Side-chain changes in an antibody Fv designed against an OmpR/PhoB-type domain

An antibody facing this site on an OmpR/PhoB-type domain-containing protein from Yersiniaceae had to cover aliphatic and aromatic side chains on the strands while accommodating acidic and basic groups on the neighboring loops and helices. Shielding nonpolar surface from water is generally favorable, but burying a polar group without a partner is costly.

Target sequence: MENRLFGFLLDEGIQLDIANKRIMRYQAETPESAMYLRIVTLSDIQLRLLLLLLTNKPGDVILKNDIMMNMLSEDGKELLSSNQKLWYLMKVLRKKLSSIGMEEGFISNAYGVGYFVNAHNVSPIFI

Starting Fv: VH: EVKLQESGPGLVAPSQSLSITCTVSGFSSNVNLVNWVRQPPGKGLEWLGMIVNDESRLYNSALKSRLSISKDNSKSQVFLKMNSLQTDDTARYYCARPNIDGYFVIDAYWGQGTSVTVSS VL: DIELTQSPASLAVSLGQRATISCRASKSLYDEEYNYMFWYQQKPGQPPKLLIYLGSNLYSGVPDRFWGSGSGTDFTLNIHPVEEEDAATYYCQHTLEYQTTFGAGTKLEIK

The predicted pose of the binder on its target:
Amino acid sequence: MENRLFGFLLDEGIQLDIANKRIMRYQAETPESAMYLRIVTLSDIQLRLLLLLLTNKPGDVILKNDIMMNMLSEDGKELLSSNQKLWYLMKVLRKKLSSIGMEEGFISNAYGVGYFVNAHNVSPIFI
Amino acid sequence: EVKLQESGPGLVAPSQSLSITCTVSGFSSNVNLVNWVRQPPGKGLEWLGMIVNDESRLYNSALKSRLSISKDNSKSQVFLKMNSLQTDDTARYYCARPNIDGYFVIDAYWGQGTSVTVSS
Amino acid sequence: DIELTQSPASLAVSLGQRATISCRASKSLYDEEYNYMFWYQQKPGQPPKLLIYLGSNLYSGVPDRFWGSGSGTDFTLNIHPVEEEDAATYYCQHTLEYQTTFGAGTKLEIK
Repeated sequence: MENRLFGFLLDEGIQLDIANKRIMRYQAETPESAMYLRIVTLSDIQLRLLLLLLTNKPGDVILKNDIMMNMLSEDGKELLSSNQKLWYLMKVLRKKLSSIGMEEGFISNAYGVGYFVNAHNVSPIFI
Repeated sequence: EVKLQESGPGLVAPSQSLSITCTVSGFSSNVNLVNWVRQPPGKGLEWLGMIVNDESRLYNSALKSRLSISKDNSKSQVFLKMNSLQTDDTARYYCARPNIDGYFVIDAYWGQGTSVTVSS
Repeated sequence: DIELTQSPASLAVSLGQRATISCRASKSLYDEEYNYMFWYQQKPGQPPKLLIYLGSNLYSGVPDRFWGSGSGTDFTLNIHPVEEEDAATYYCQHTLEYQTTFGAGTKLEIK
């Protein structure tokens, strides 16, 4: 059996589930209460952007042009044709991460040049 | 605590090359996003360039032909080289590194700078 | 290149009064929900110290008698009340593009 990448364990106990295109977190209201699962779904392009960021070394900047070049359709056309489209996609992705309790700055802007993951934990999960 | 310290030659003759080292301490990852800024005596600040990551360097377009920035991650050092020095390259040379607040890097950590005089 | 024009080049302000320093950009610095404007204080023989980031956010450890305002092309740094330790040169900086530039500086003196 070969190991398959399920997803990633991230800061704040958040997990990325690649196959089901979702981020999720177990949480309890009190120490005595039952754990419940918070789930936020991602679109295909949101998942693809997040995977691109997570497979880069934490703290290393990915340039905007490199992000857009890695976001090509099957026929080689850019899925993100402008900096403005990248910015909007990033805003939506950040809002989804924040909604499940991710710390501000998990995805950080490097001036006007690019983005990087600023995280204590980015660990692949294999099954 | 993050600290930066520049070291350089002090006095350099015109047409020669300048080499300055920025040593970064108190930082546990690869040295990235280190900026070089200079300040001529009694004048303002001029950005020279930045090491972005292991592969990418960005330079002030007016000076790009004379500048080279490199690093040694194992020593936590960033190097600035400038060729073909002239007297108007006389300045205090700083390195700076960001802190992160919210979604953005901000240039919060500066070295004390090193003085370079270009004189014949 | 984006030019930053600071005014005045120098000013003298009495203790306890308000100092206002202007920075005008040749192009709007508002992009992606943020104003890419920064303010620094520099005293003789010292490196610049960050005061304000992204137009109006006070950097940690900076007294709240400093504040930034403005948007787009017109920005101000305000100091009130002015104290003796505020005698310094103040610089604005943009980071809208990788080729960042600084204003020429404004020297604040206490009269």

All structures were computed, and each outcome came from comparing predicted interfaces, with nothing measured. Residues were numbered sequentially along each chain; those labeled heavy or light belonged to the antibody. Each step was made on the best design so far, the parent, and compared with it.

The first step, heavy Asp107 to Ser, ranked worse than the starting design and was discarded. In CDR-H3, the aspartate had lain against target Tyr111 and hydrogen-bonded to it. The shorter, uncharged serine was probably a poorer partner for the phenol, although the variant could not be placed on the target reliably enough to show this.

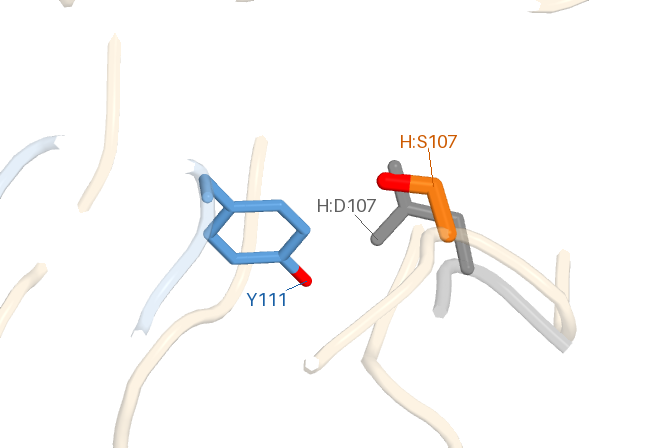
Heavy Asp107 to Ser near target Tyr111, with the old side chain gray, the new one orange and the target blue. Each close-up shows one of several predicted models, with close polar atoms joined by dashes; the discussion ignores those that don't recur across predictions.

Heavy Leu33 to Ile, in CDR-H1, greatly increased predicted affinity, and the variant became the parent. Leucine had contacted target Val61, Ala110 and Tyr111, of which isoleucine kept Val61 and Tyr111. The gains appeared nearby, where heavy Asn30 met target Asn118 with a hydrogen bond and heavy Val31 reached target Phe116. Branching closer to the backbone may have seated the whole loop more favorably.

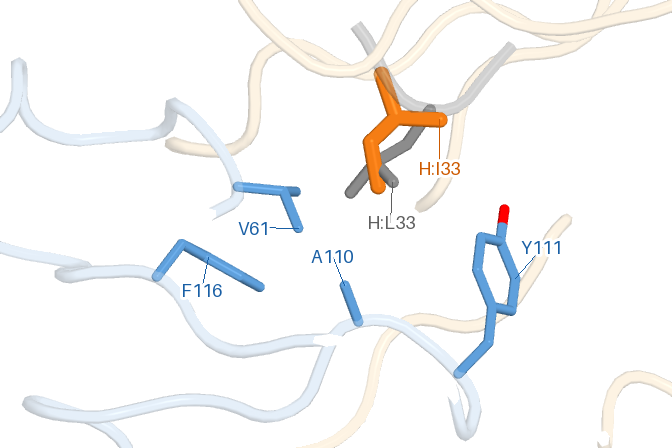
Heavy Leu33 to Ile, with target Val61, Ala110, Tyr111 and Phe116.

The next step combined heavy Val52 to Tyr, heavy Val105 to Tyr and light Glu32 to Leu, and it underperformed the parent in silico by a wide margin. The valines, in CDR-H2 and CDR-H3, had paired their backbones with target Val61 and Asn109, respectively, while making nonpolar contacts along the strands. The CDR-L1 glutamate had formed a salt bridge with target Lys64 and rested on Trp87. Bulky rings could have disrupted the backbone pairing, and leucine could not form a salt bridge. The variant's placement was uncertain and no mutation could be singled out; none was kept.

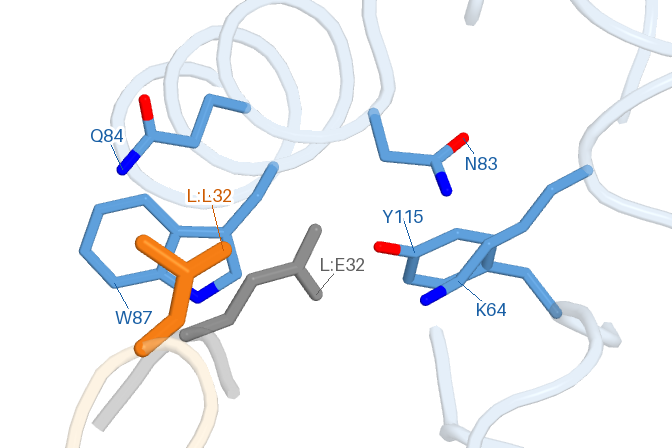
Light Glu32 to Leu, laid onto the parent's pose, with target Lys64, Asn83, Gln84, Trp87 and Tyr115.

Light Glu33 to Asp, in CDR-L1, left predicted affinity about the same, so the parent stayed. The shorter acid lost the salt bridge to target Lys91 and only grazed Trp87, on which glutamate had rested. These contacts apparently contributed little.

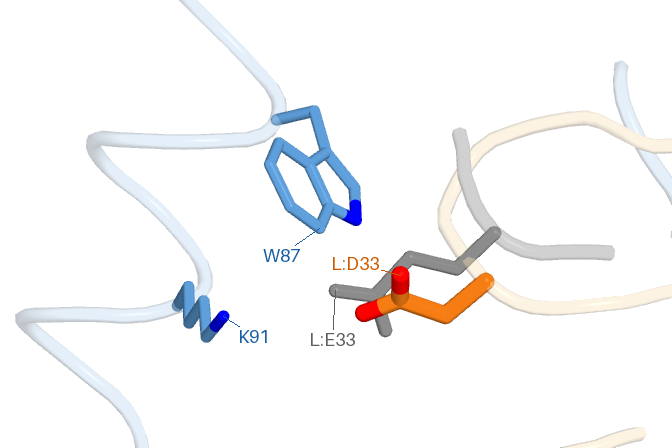
Light Glu33 to Asp, with target Trp87 and Lys91.

Heavy Tyr103 to Asn ranked level with the parent and was not adopted. The CDR-H3 tyrosine had spread across target Arg94, Glu104, Ser108 and Asn109. Asparagine kept the Arg94 contact and the main-chain hydrogen bond with Asn109, and it added a hydrogen bond to the backbone of target Gly105. The ring seemed dispensable, perhaps because the backbone pairing survived or the new bond compensated.

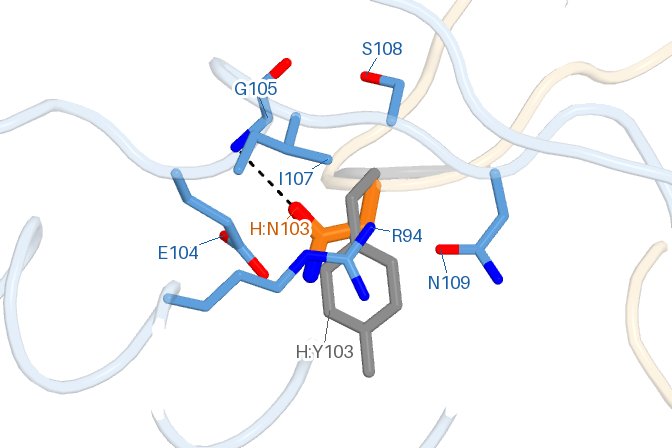
Heavy Tyr103 to Asn, with target residues including Arg94, Glu104, Gly105 and Asn109.

A variant pairing heavy Asn53 to Ser with light Thr100 to Phe was predicted to bind better, and both mutations were carried forward. In CDR-H2, serine stayed against target Asp60 but lacked asparagine's hydrogen bond to the Val61 backbone. In CDR-L3, threonine had made no consistent contact, whereas phenylalanine reached target Tyr111 and Val113. Elsewhere, light Glu32 gained contact with target Gln84, and heavy Asn35 lost its hydrogen bond to target Tyr111. Added nonpolar burial was a plausible explanation, but neither mutation was tested alone.

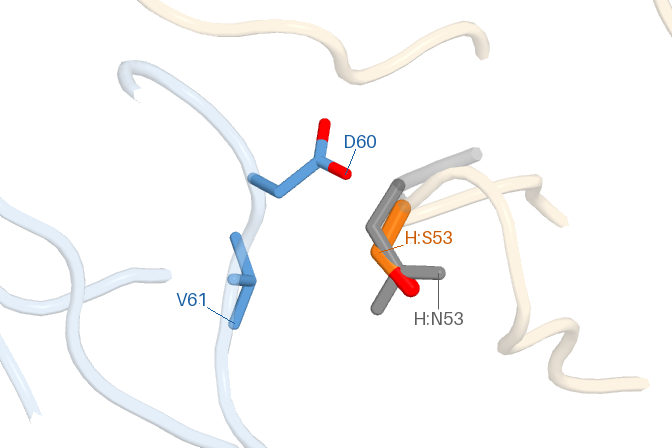
Heavy Asn53 to Ser, with target Asp60 and Val61.

Together, heavy Ser53 to Val, heavy Ser56 to Gly and light Tyr98 to Thr sharply decreased predicted affinity and were rejected. Valine still touched target Asp60, while glycine gave up a faint contact with target Leu63 and Asp66. The CDR-L3 tyrosine had covered target Leu63, Asn65 and Val113 and hydrogen-bonded to Asn65; threonine maintained none of this. Heavy Asp54 also lost its salt bridge to target Lys57. Removing the ring may have been costly, though the CDR-H2 mutations could have contributed as well.

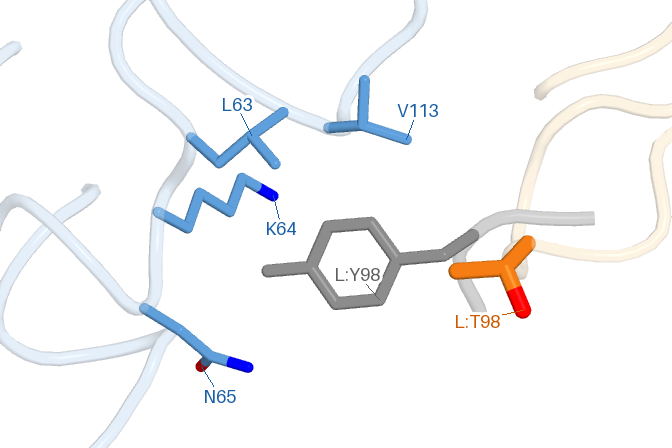
Light Tyr98 to Thr, with target Leu63, Lys64, Asn65 and Val113.

Heavy Ser53 to Thr, heavy Ile100 to Val and light Thr95 to Val, made in one step, ranked worse and were dropped. Heavy Thr53 preserved the contact with target Asp60, and heavy Val100 in CDR-H3 kept target Asn118 but no longer reached Phe116. In CDR-L3, light Val95 lacked the hydroxyl that had bonded to the backbone of target Tyr111, and it only brushed that residue. Light Tyr36 also lost its contact there. A looser fit around the target's aromatic residues may explain the combined result.

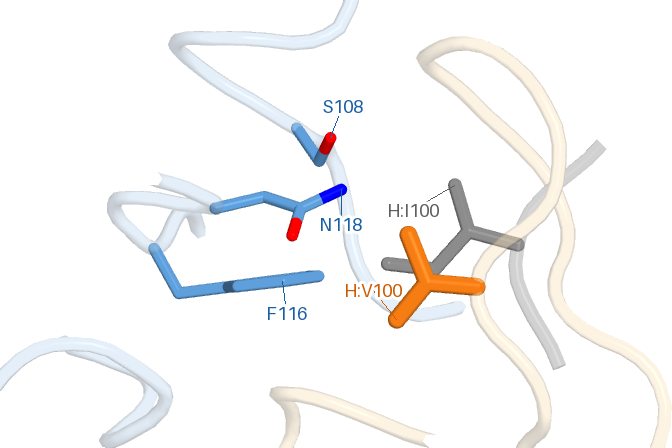
Heavy Ile100 to Val, with target Ser108, Phe116 and Asn118.

Heavy Leu58 to Lys, in CDR-H2, underperformed in silico and was not kept. Leucine had nestled against target Leu63, which lysine scarcely reached. Light Tyr98 also lost its hold on target Asn65, although heavy Asn35 regained its bond to target Tyr111. A flexible, charged side chain was probably a poor match for this nonpolar spot.

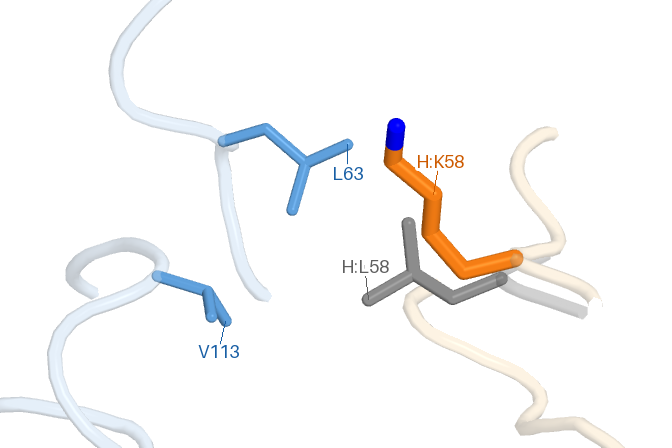
Heavy Leu58 to Lys, with target Leu63 and Val113.

With heavy Ser56 to Thr, the ranking was essentially unchanged and the parent was retained. The extra methyl group firmed up a marginal contact with target Leu63, while light Glu32 lost contact with target Gln84. Any benefit from the added packing seemed small or offset.

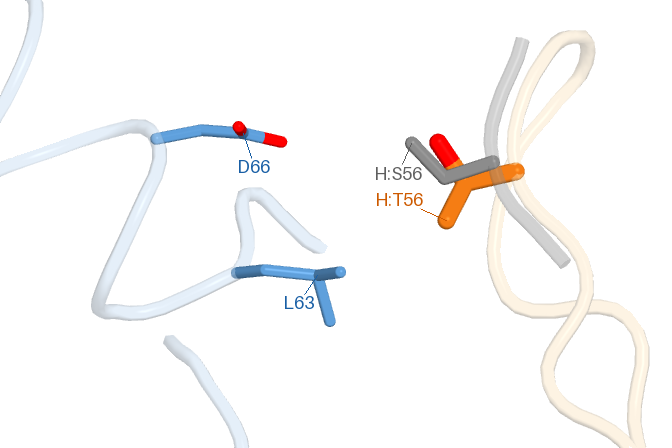
Heavy Ser56 to Thr, with target Leu63 and Asp66.

The combination of heavy Ser56 to Asp, heavy Asp101 to Ile and heavy Tyr103 to Arg outperformed the parent in silico and replaced it. Arginine kept the tyrosine's contacts with target Arg94 and Glu104 and its backbone pairing with Asn109, and it added a salt bridge to Glu104. Heavy Asp56 settled against target Leu63, whereas heavy position 101 had no lasting target contact before or after. The gain came despite like charges near each other: heavy Arg103 by target Arg94, and heavy Asp56 by target Asp66. The salt bridge and new packing may have outweighed these repulsions, but the mutations' effects were not separated.

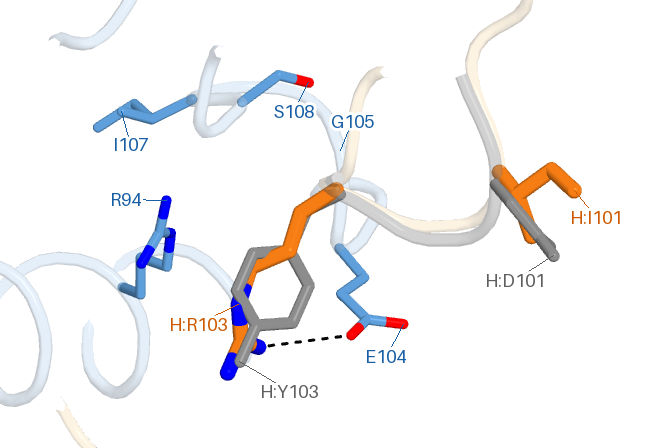
Heavy Tyr103 to Arg and heavy Asp101 to Ile, with target Arg94, Glu104, Gly105, Ile107 and Ser108.

Light Leu96 to Val was expected neither to help nor to hurt, and it was left out. Neither side chain at this CDR-L3 position consistently engaged the target, and the loss of packing between light Tyr98 and target Asn65 had no evident cost.

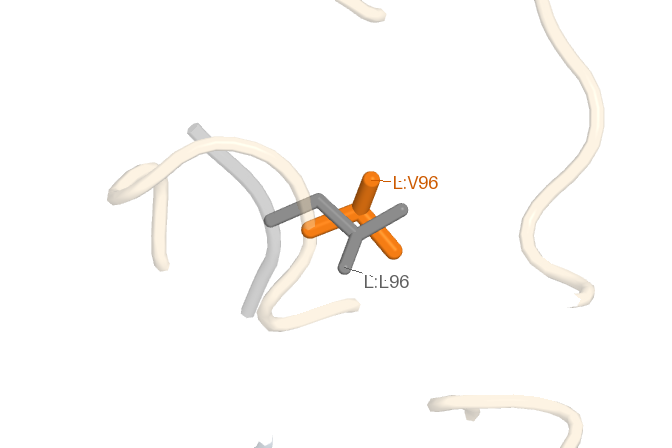
Light Leu96 to Val, with no target residue close enough to be drawn.

Light Glu33 to Asp, tried again on the newer parent, once more ranked about the same and was not adopted. This time aspartate stayed against target Trp87, yet the salt bridge to Lys91 was again absent. This supported the inference that the ion pair was worth little.

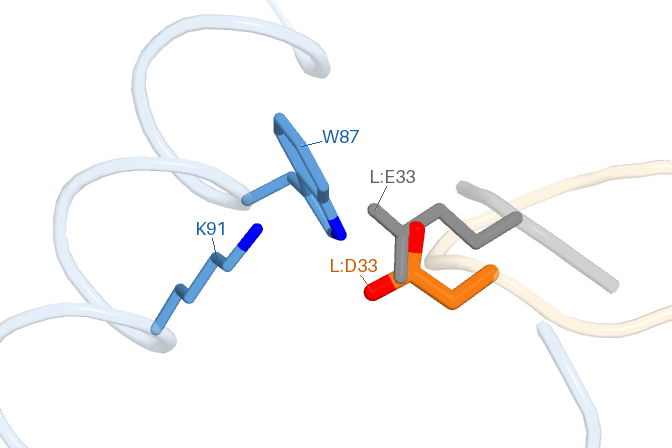
Light Glu33 to Asp on the newer parent, with target Trp87 and Lys91.

Light Met37 to Leu, in CDR-L1, made no appreciable difference to predicted affinity, and the parent stood. The mutation exchanged similar nonpolar side chains, neither in regular contact with the target.

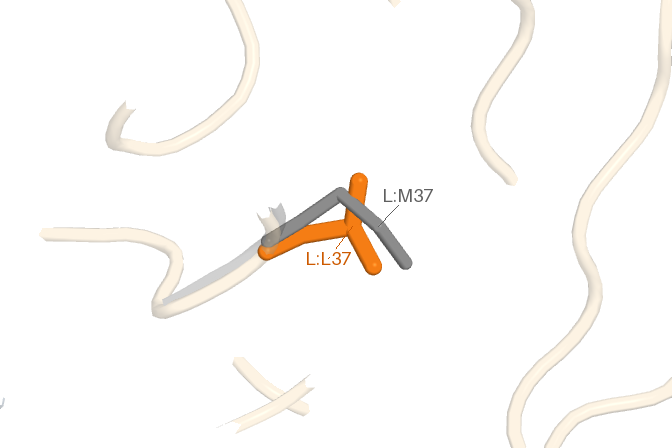
Light Met37 to Leu, with no target residue near enough to appear.

Heavy Ile100 to Arg was predicted to bind about as well as the parent and was not carried forward. Arginine preserved the isoleucine's contact with target Phe116, reached Asn118 and formed a salt bridge with target Glu103. The added contacts did not explain the flat result; the cost of desolvating and ordering a long, charged side chain may have canceled them.

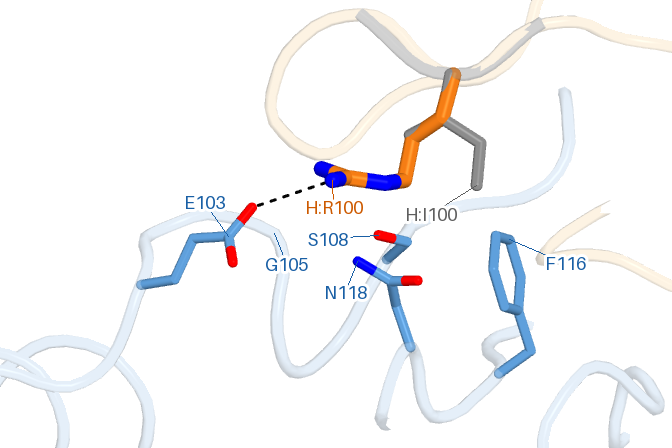
Heavy Ile100 to Arg, with target residues including Glu103, Phe116 and Asn118.

Heavy Val52 to Gln decreased predicted affinity and was rejected. Glutamine touched target Asp60 and Val61 and hydrogen-bonded to the Val61 backbone, but the valine's backbone-to-backbone bond with that residue was gone. Neighboring contacts shifted too: heavy Ser53 now hydrogen-bonded to target Asp60, while heavy Asp56 left target Leu63 and came near the like charge of Asp60. A compact side chain probably let CDR-H2 lie more favorably along the strand.

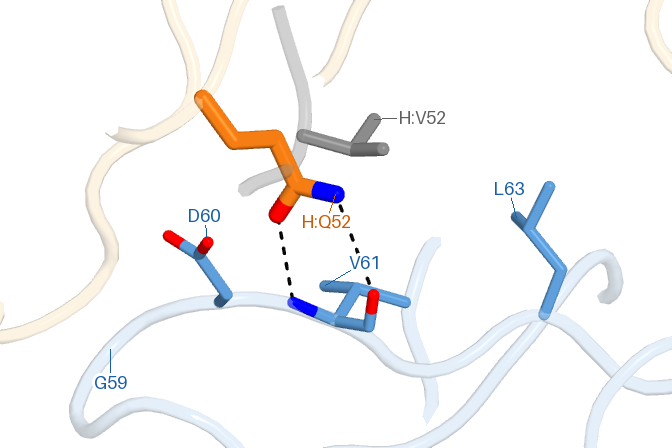
Heavy Val52 to Gln, with target Gly59, Asp60, Val61 and Leu63.

The best design overall ranked far better than the start. Its heavy chain carried Leu33 to Ile, Asn53 to Ser, Ser56 to Asp, Asp101 to Ile and Tyr103 to Arg, and its light chain carried Thr100 to Phe. Its interface was predicted with confidence.

Final Fv: VH: EVKLQESGPGLVAPSQSLSITCTVSGFSSNVNIVNWVRQPPGKGLEWLGMIVSDEDRLYNSALKSRLSISKDNSKSQVFLKMNSLQTDDTARYYCARPNIIGRFVIDAYWGQGTSVTVSS VL: DIELTQSPASLAVSLGQRATISCRASKSLYDEEYNYMFWYQQKPGQPPKLLIYLGSNLYSGVPDRFWGSGSGTDFTLNIHPVEEEDAATYYCQHTLEYQFTFGAGTKLEIK

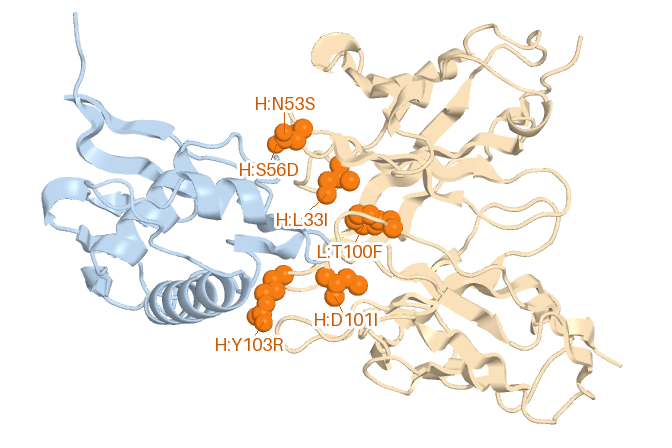
The whole final complex, with the target pale blue, the antibody pale orange and the side chains that differ from the start as orange spheres.

The predictions favored a binder that enclosed target Tyr111 and covered the nonpolar strand residues around it. In the best design, heavy Ile33, heavy Met50, heavy Val105, light Tyr36 and light Phe100 surrounded that tyrosine, while heavy Asp107, heavy Asn35 and light Thr95 supplied hydrogen bonds. Single mutations supported isoleucine over leucine at heavy 33, aspartate over serine at heavy 107, and nonpolar leucine over lysine at heavy 58, opposite target Leu63. Support for aromatic rings at light 98 and 100, over target Val113, and for a hydroxyl at light 95 came only from combined mutations.

The predictions also favored backbone pairing with target Val61 and Asn109, with compact valines at heavy 52 and, less certainly, heavy 105. Heavy 103 accepted varied side chains while keeping its backbone bond, and the best design placed arginine there against target Glu104. That design also had acids facing target Lys57 and Lys64, but losing the salt bridge to target Lys91 or gaining one to Glu103 made little predicted difference. The changes to avoid were those that enlarged the backbone-paired valines, put lysine in place of the leucine facing target Leu63, or stripped packing and hydrogen bonds from around target Tyr111 and Val113 without replacing them.